User: A methionine on a target loop lies against a binder tyrosine in this site. The target is the tail terminator from Nocardiaceae, or possibly one domain of it, and the binder has 66 residues.

Target: MRIVMPFAPAAVRDFLVNTPEFTDVVPAHLISTRDTPEQITRPFVLVRPSANTGTDPMLRRPWVQIDACVPPIEVMAATDDPAIIDAFCHTDPEETAWNIAALAGELIGRARPVQWRNGTWRGEWRDGPLALTDKSRANDMPLYRSPVRVELKMSVS

Starting binder: SREEEDRRELEGMSSEELREALYELAGPRAIAAGYVSEEKLMKGWSKLSSEQLIEIIMQVLRRQRQ

Predicted structure:
């Protein structure tokens, strides 16, 4: 009963939300483990489970996928804060997604051991970024999606 | 170049003209795609400077030409 596996995506989200270098680009309320924003007018981040390995219940290696998602620039233009347009209008949204994903991977890979609930973890940037598009809303108005995957070396007690 | 010609033409427009041009290029599709409501889209665009509108339009034009 007493071993509770921490939810690794929440651990990663909490780290990113508390990392100013990251939140300067993607505000904390747009970093989520579950939900896509109802209106997508600026970059947002989804943090999702990917894999979980390890043979010891006290030493787990969950993999977490971090998706940087960026709408087309004309949609970002609908933002409540026009100053962010100056930050994003000079870069292709696909490259913006790539850059945000790479930043997440770098920050997690450089993190010193992080305490989260009953676990302590270090991250390793293992995969990505990739440059993908999500055309489910419209073929000519894609959501630009760039995933990275990180492996956590997680000790639980 | 084509980009230089487009930019010069846009620089000759008022903010209202630039918003109208952006709407013709992308407005109905952005609304139909469901990223944002029509009300929020138009309100957000109204807050942009001419320089910001030009950069957005240039990026849309580059995308459509690919």
């Amino acid at each position: 009963m007493r071993i509770v596996m921490p939810f690794a995506p929440a651990a990663v989200r909490d780290f990113l939300v508390n990392t100013p270098e990251f939140t300067d680009v993607v505000p904390a309320h747009l970093i989520s483990t579950r939900d896509t924003p109802e209106q997508i007018t600026r970059p947002f981040v989804l943090v999702r489970p990917s894999a979980n390995t390890g043979t010891d219940p006290m030493l787990r290696r969950p993999w977490v996928q971090i998706d940087a998602c960026v709408p087309p620039i004309e949609v970002m233009a609908a933002t409540d804060d026009p100053a962010i347009i100056d930050a994003f209008c000079h870069t292709d949204p696909e490259e913006t997604a790539w850059n945000i994903a790479a930043l997440a991977g770098e920050l997690i890979g450089r993190a010193r051991p992080v305490q989260w609930r009953n676990g302590t973890w270090r991250g390793e940037w293992r995969d990505g970024p990739l440059a993908l598009t999500d055309k489910s809303r419209a073929n000519d108005m894609p959501l630009y999606r760039s995933p990275v995957r990180v492996e956590l070396k997680m000790s639980v007690s | 170049s084509r980009e230089e010609e487009d930019r010069r033409e846009l620089e000759g427009m008022s903010s209202e003209e630039l918003r109208e041009a952006l709407y013709e290029l992308a407005g109905p599709r952005a609304i139909a795609a469901g990223y944002v409501s029509e009300e929020k889209l138009m309100k957000g665009w109204s807050k942009l400077s001419s320089e910001q509108l030009i950069e957005i339009i240039m990026q849309v034009l580059r995308r459509q030409r690919q």

Advisor: That methionine is the target's M141. Every structure and binding effect here is computed, not measured. Changes are always in the binder, and the residues they touch are the target's unless stated otherwise. Each design is compared with the parent, the best so far.

User: L41 rests on A78, while K47 and R63 form salt bridges with D80 and E74. Would binding be better or worse after L41V, K47Y and R63H?

Advisor: Much worse, by prediction. V41 only grazes A78, Y47 lies against D80, and H63 meets P93. Losing the salt bridges probably hurts, though no change is isolated.

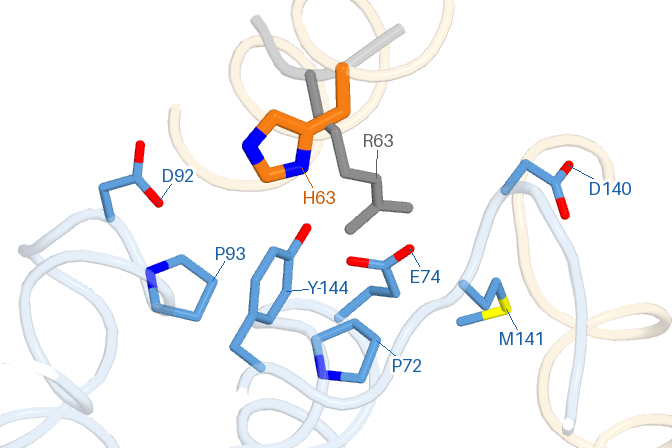
R63H near the target's E74 and P93, with the old side chain gray, the new one orange and target residues blue. These views use one predicted model apiece and draw its polar contacts as dashes; the description keeps to bonds found in a majority of the models.

User: A26 touches E74, L41 touches A78, and G44 skims A77 to T79. How would A26G, L41A and G44R change the interaction?

Advisor: They are predicted to weaken it greatly. G26 and A41 hardly reach the target, and R44 only brushes D80. Trimming side chains may loosen the fit, but the blame can't be divided.

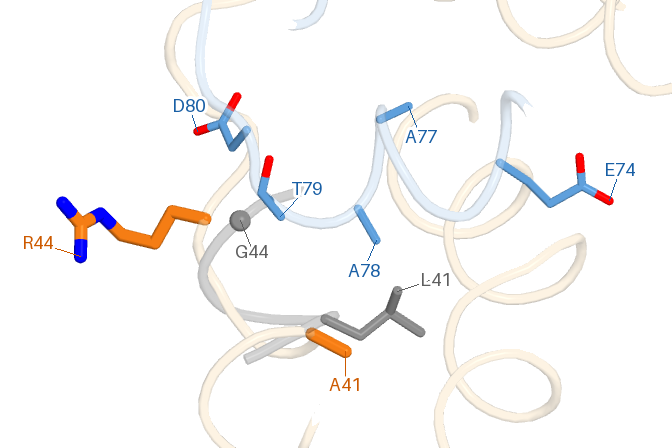
L41A and G44R beside the target's A77, A78 and D80.

User: V36 touches the target's T41, K40 pairs with D80, and Q52 contacts P82, I85 and D86. Are V36I, K40R and Q52S harmful or helpful?

Advisor: Neither; roughly neutral in the model. I36 adds V75, R40 trades its salt bridge for hydrogen bonds to the target's Q39 and T41, and S52 has no lasting contact. Gains may offset losses.

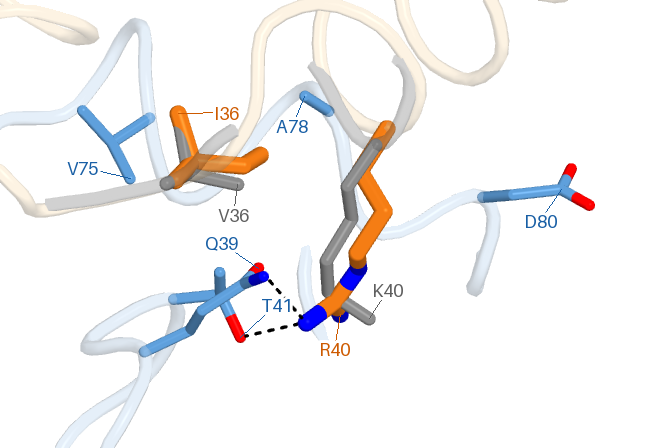
K40R and V36I near the target's Q39, T41, V75 and D80.

User: L48 sits against A77 and P82. After L48F, does binding go down?

Advisor: Yes, predicted binding falls sharply. F48 adds I85, but the binder's K40 loses its salt bridge and Q52 its bond to P82. The ring may displace its neighbours.

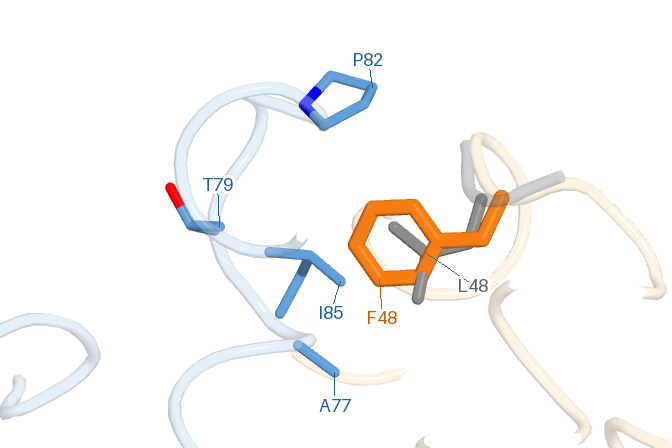
L48F among the target's A77, P82 and I85.

User: V60 lies against E74. True or false: V60N makes a weaker binder.

Advisor: True, it is predicted to be weaker. N60 hydrogen-bonds to E74, but the binder's W45 and L48 leave A77. A polar bond seems a poor trade for nonpolar contact here.

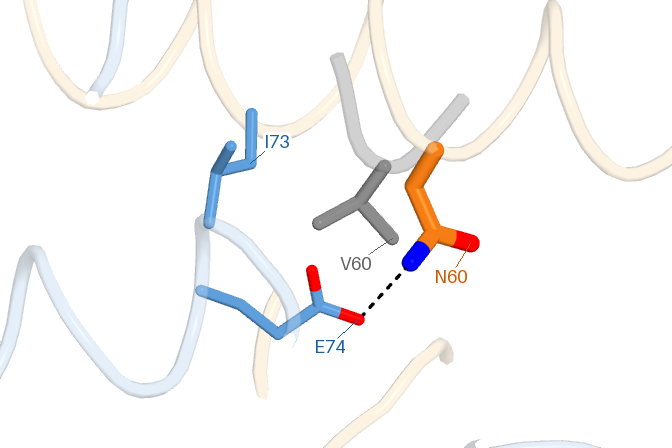
V60N beside the target's I73 and E74.

User: A33 touches M141. Does A33R impair binding?

Advisor: Yes, modelled binding is impaired. R33 gains a salt bridge with D140, a backbone bond to R137 and contact with A138, but leaves M141. The contacts don't readily explain the decline.

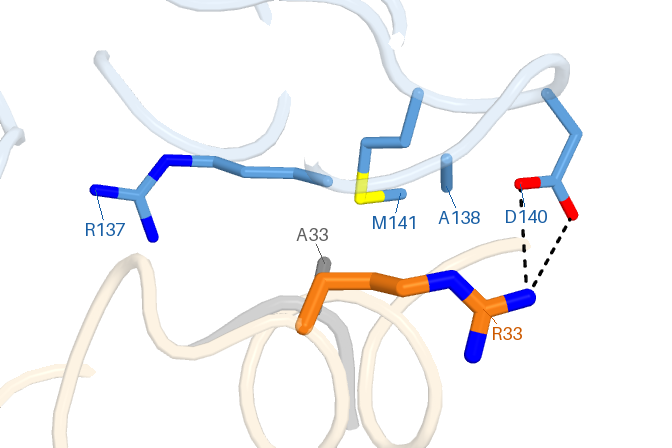
A33R by the target's R137, A138, D140 and M141.

User: Y35 nestles among the target's I40, P71, P72, V75, R137, M141 and L143, hydrogen-bonding to the backbone of I40 and of M141 to L143. Is binding better or worse after Y35E?

Advisor: Worse, the prediction suggests. E35 abandons the pocket and just skims the target's E38 and Q39. A carboxylate probably suits those largely nonpolar walls poorly.

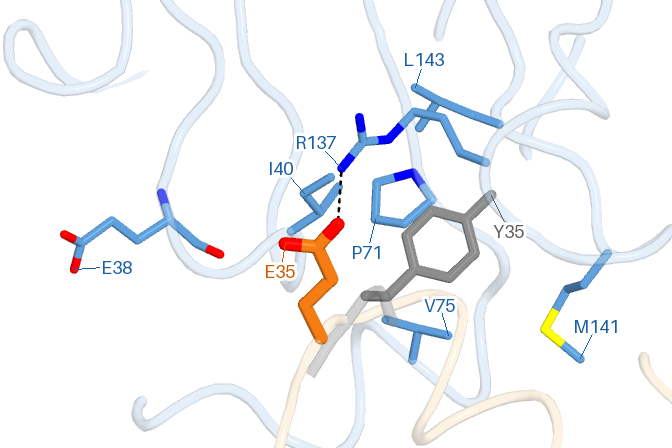
Y35E with the target's E38, I40, V75 and M141.

User: Q52 touches I85 and hydrogen-bonds to D86 and the P82 backbone. How would Q52Y change the interaction?

Advisor: It is predicted to strengthen it, so this design becomes the parent. Y52 still bonds to D86 and lies against both I85 and H90. The ring plausibly covers more of this patch.

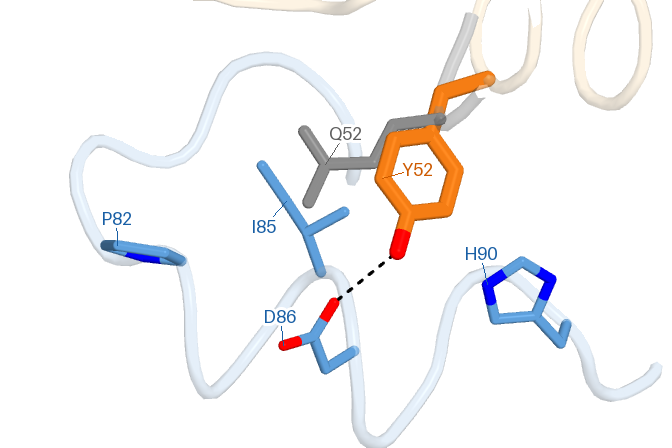
Q52Y near the target's I85, D86 and H90.

User: In this parent, E55 only grazes C89. Is E55Y harmful or helpful?

Advisor: Neither, by prediction, and the parent stays. Y55 reaches I73, but the binder's G34 and S37 lose backbone bonds, perhaps cancelling the gain.

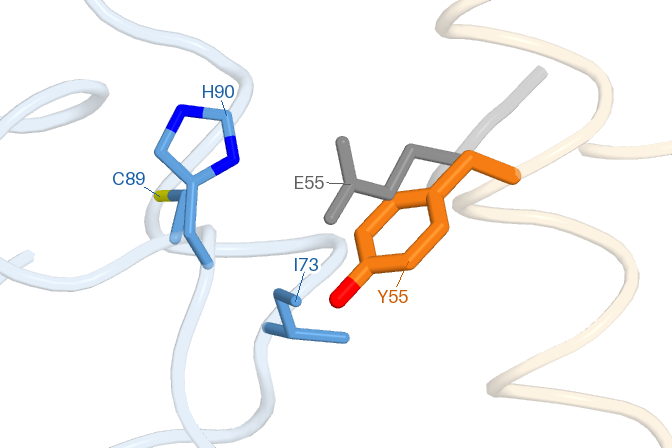
E55Y near the target's I73, C89 and H90.

User: L41 now skims E74 and A78, L48 touches I85, and E55 grazes C89. After L41I, L48V and E55L, does binding drop?

Advisor: Yes, it drops in the model. All the new side chains make only glancing contact. V48 may be too short to cover I85, though it isn't tested alone.

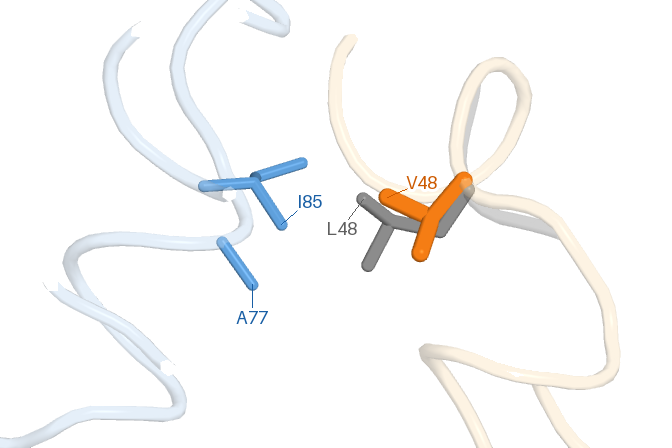
L48V beside the target's A77 and I85.

User: A33 contacts R137, Y35 fills its pocket, and R63 bonds to E74 and the D140 backbone. True or false: A33D, Y35W and R63K make a weaker binder.

Advisor: True, far weaker as predicted. D33 brings its negative charge close to D140, W35 keeps only the M141 hydrogen bond, and K63 turns to D92 and E94. Any of these could contribute.

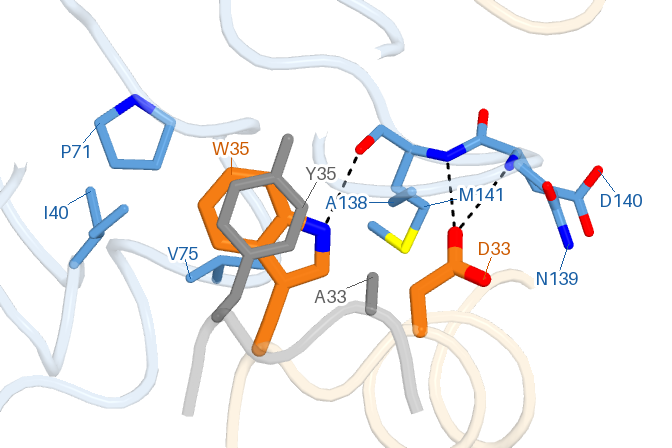
Y35W and A33D near the target's I40, V75, D140 and M141.

User: Y35 bonds to the backbone of M141, P142 and L143. Does Y35F impair binding?

Advisor: Yes, predicted binding is badly impaired. F35 keeps most of the ring's contacts but loses those hydrogen bonds. The hydroxyl apparently matters, likely by satisfying backbone groups that the ring shields from water.

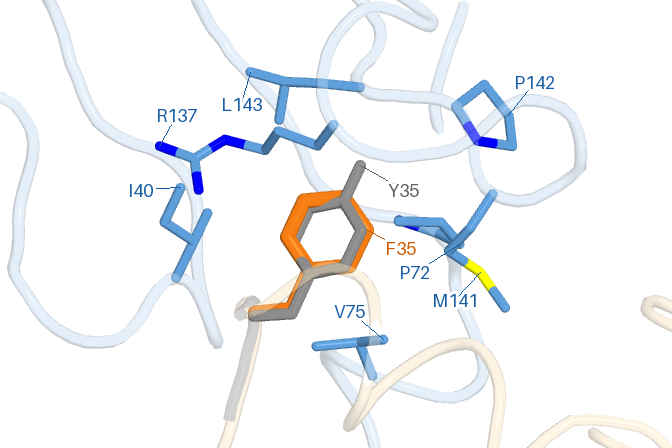
Y35F among the target's I40, M141, P142 and L143.

User: A26 touches E74. Would binding be better or worse after A26S?

Advisor: Neither; the predictions are similar, and the parent stays. S26 hydrogen-bonds to E74 and touches M141. The bond may merely replace one to water.

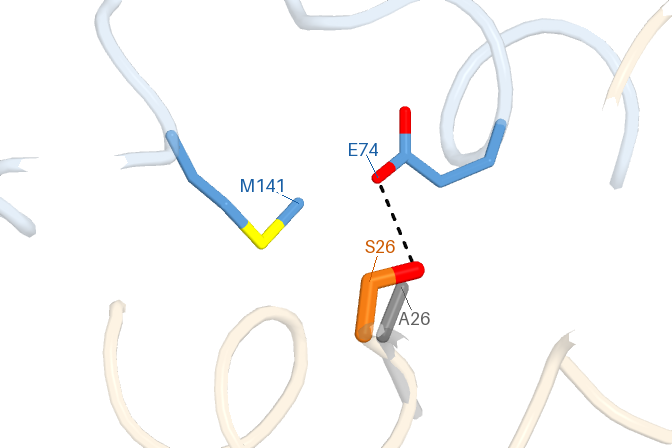
A26S with the target's E74 and M141.

User: E55 still just brushes C89. How would E55F change the interaction?

Advisor: It likely wouldn't, according to the model. F55 only skims I73 and C89, so the ring probably buries little, and the change isn't kept.

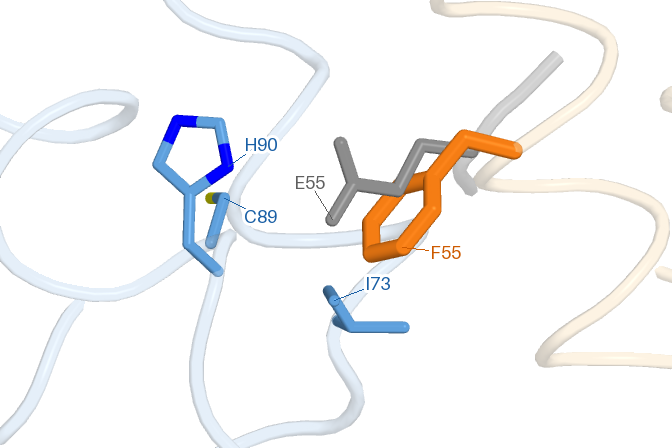
E55F near the target's I73, C89 and H90.

User: Y35 holds its pocket through ring contacts and hydrogen bonds. Is Y35N harmful or helpful?

Advisor: Harmful, by prediction. N35 bonds only to the backbone of the target's E38, and the neighbouring binder residues change partners. Asparagine seems too small for the pocket. The contacts don't explain why phenylalanine fares worse still.

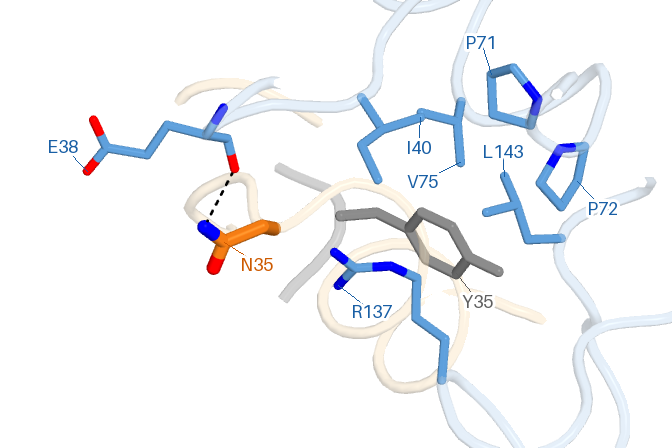
Y35N with the target's E38, I40, P72 and L143.

User: A30 rests on M141 in this parent. After A30L, does binding go down?

Advisor: Yes, steeply in the model. L30 adds E74 and V75, but the binder's Y35 loses M141. Leucine probably crowds the tyrosine.

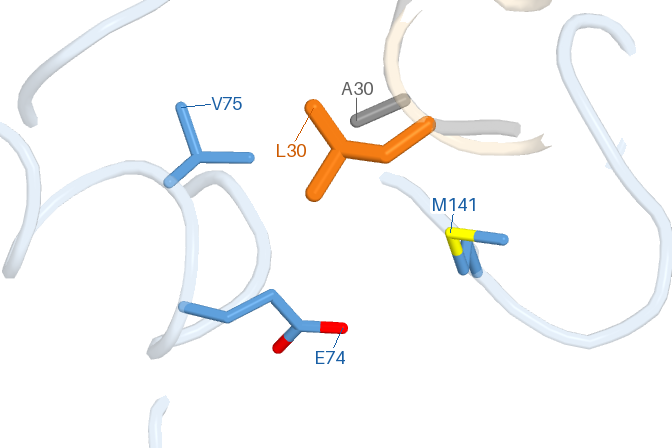
A30L among the target's E74, V75 and M141.

User: Y52 contacts I85, D86 and H90, E55 grazes C89, and I56 touches I73, E74 and A77. True or false: Y52Q, E55Y and I56V make a weaker binder.

Advisor: False, it is predicted to be stronger, and becomes the parent. The restored Q52 bonds to the I85 backbone, Y55 lies against C89, and V56 keeps its partners while adding F88. The smaller valine may let this helix settle closer. Although E55Y alone is neutral beside Y52, the changes may cooperate, so none gets sole credit.

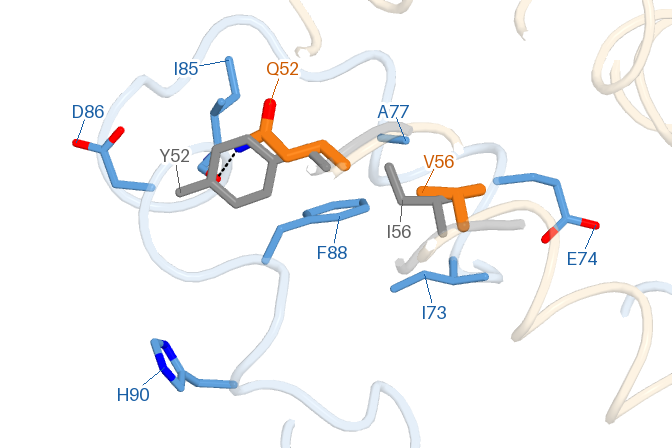
I56V and Y52Q near the target's I73, A77, I85 and F88.

User: Y35 still fills its pocket, bonding to the backbone of M141 and L143. Does Y35W alone impair binding?

Advisor: Yes, severely, the model predicts. W35 touches the same walls plus P142 but loses both bonds. The larger ring evidently can't stand in for a well-placed hydroxyl.

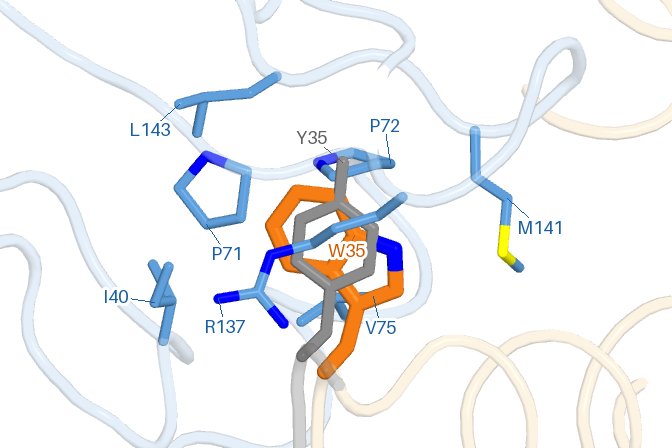
Y35W among the target's I40, P71, M141 and L143.

User: Which design is best overall, and what does this target want?

Advisor: The best differs from the start by E55Y and I56V, with a confidently modelled interface and far better predicted binding.

Final binder: SREEEDRRELEGMSSEELREALYELAGPRAIAAGYVSEEKLMKGWSKLSSEQLIYVIMQVLRRQRQ

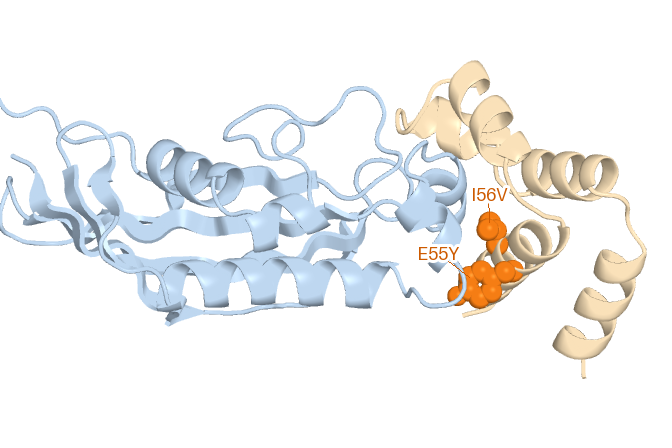
The final complex, with the target pale blue, the binder pale orange and the changed side chains as orange spheres.

Above all, the predictions favor tyrosine at binder position 35, with its ring among the target's I40, P71, V75 and M141 and its hydroxyl near the loop backbone. Every replacement tried fares worse. Nearby, they favor alanine at 30 and 33 over leucine and arginine, respectively.

Across the target's I73, E74, A77 and F88, they favor nonpolar contact from the binder's W45 and modestly sized L48, V56 and V60. Tyrosine helps at 52 in the starting design, but the best combines Q52 with Y55 and V56.

The binder's R29, K40, K47 and R63 pair with the acidic D140, D80 and E74, though none is changed alone. The predictions discourage extra bulk at 30 or 48, asparagine at 60, and assuming that an added hydrogen bond or salt bridge means tighter binding.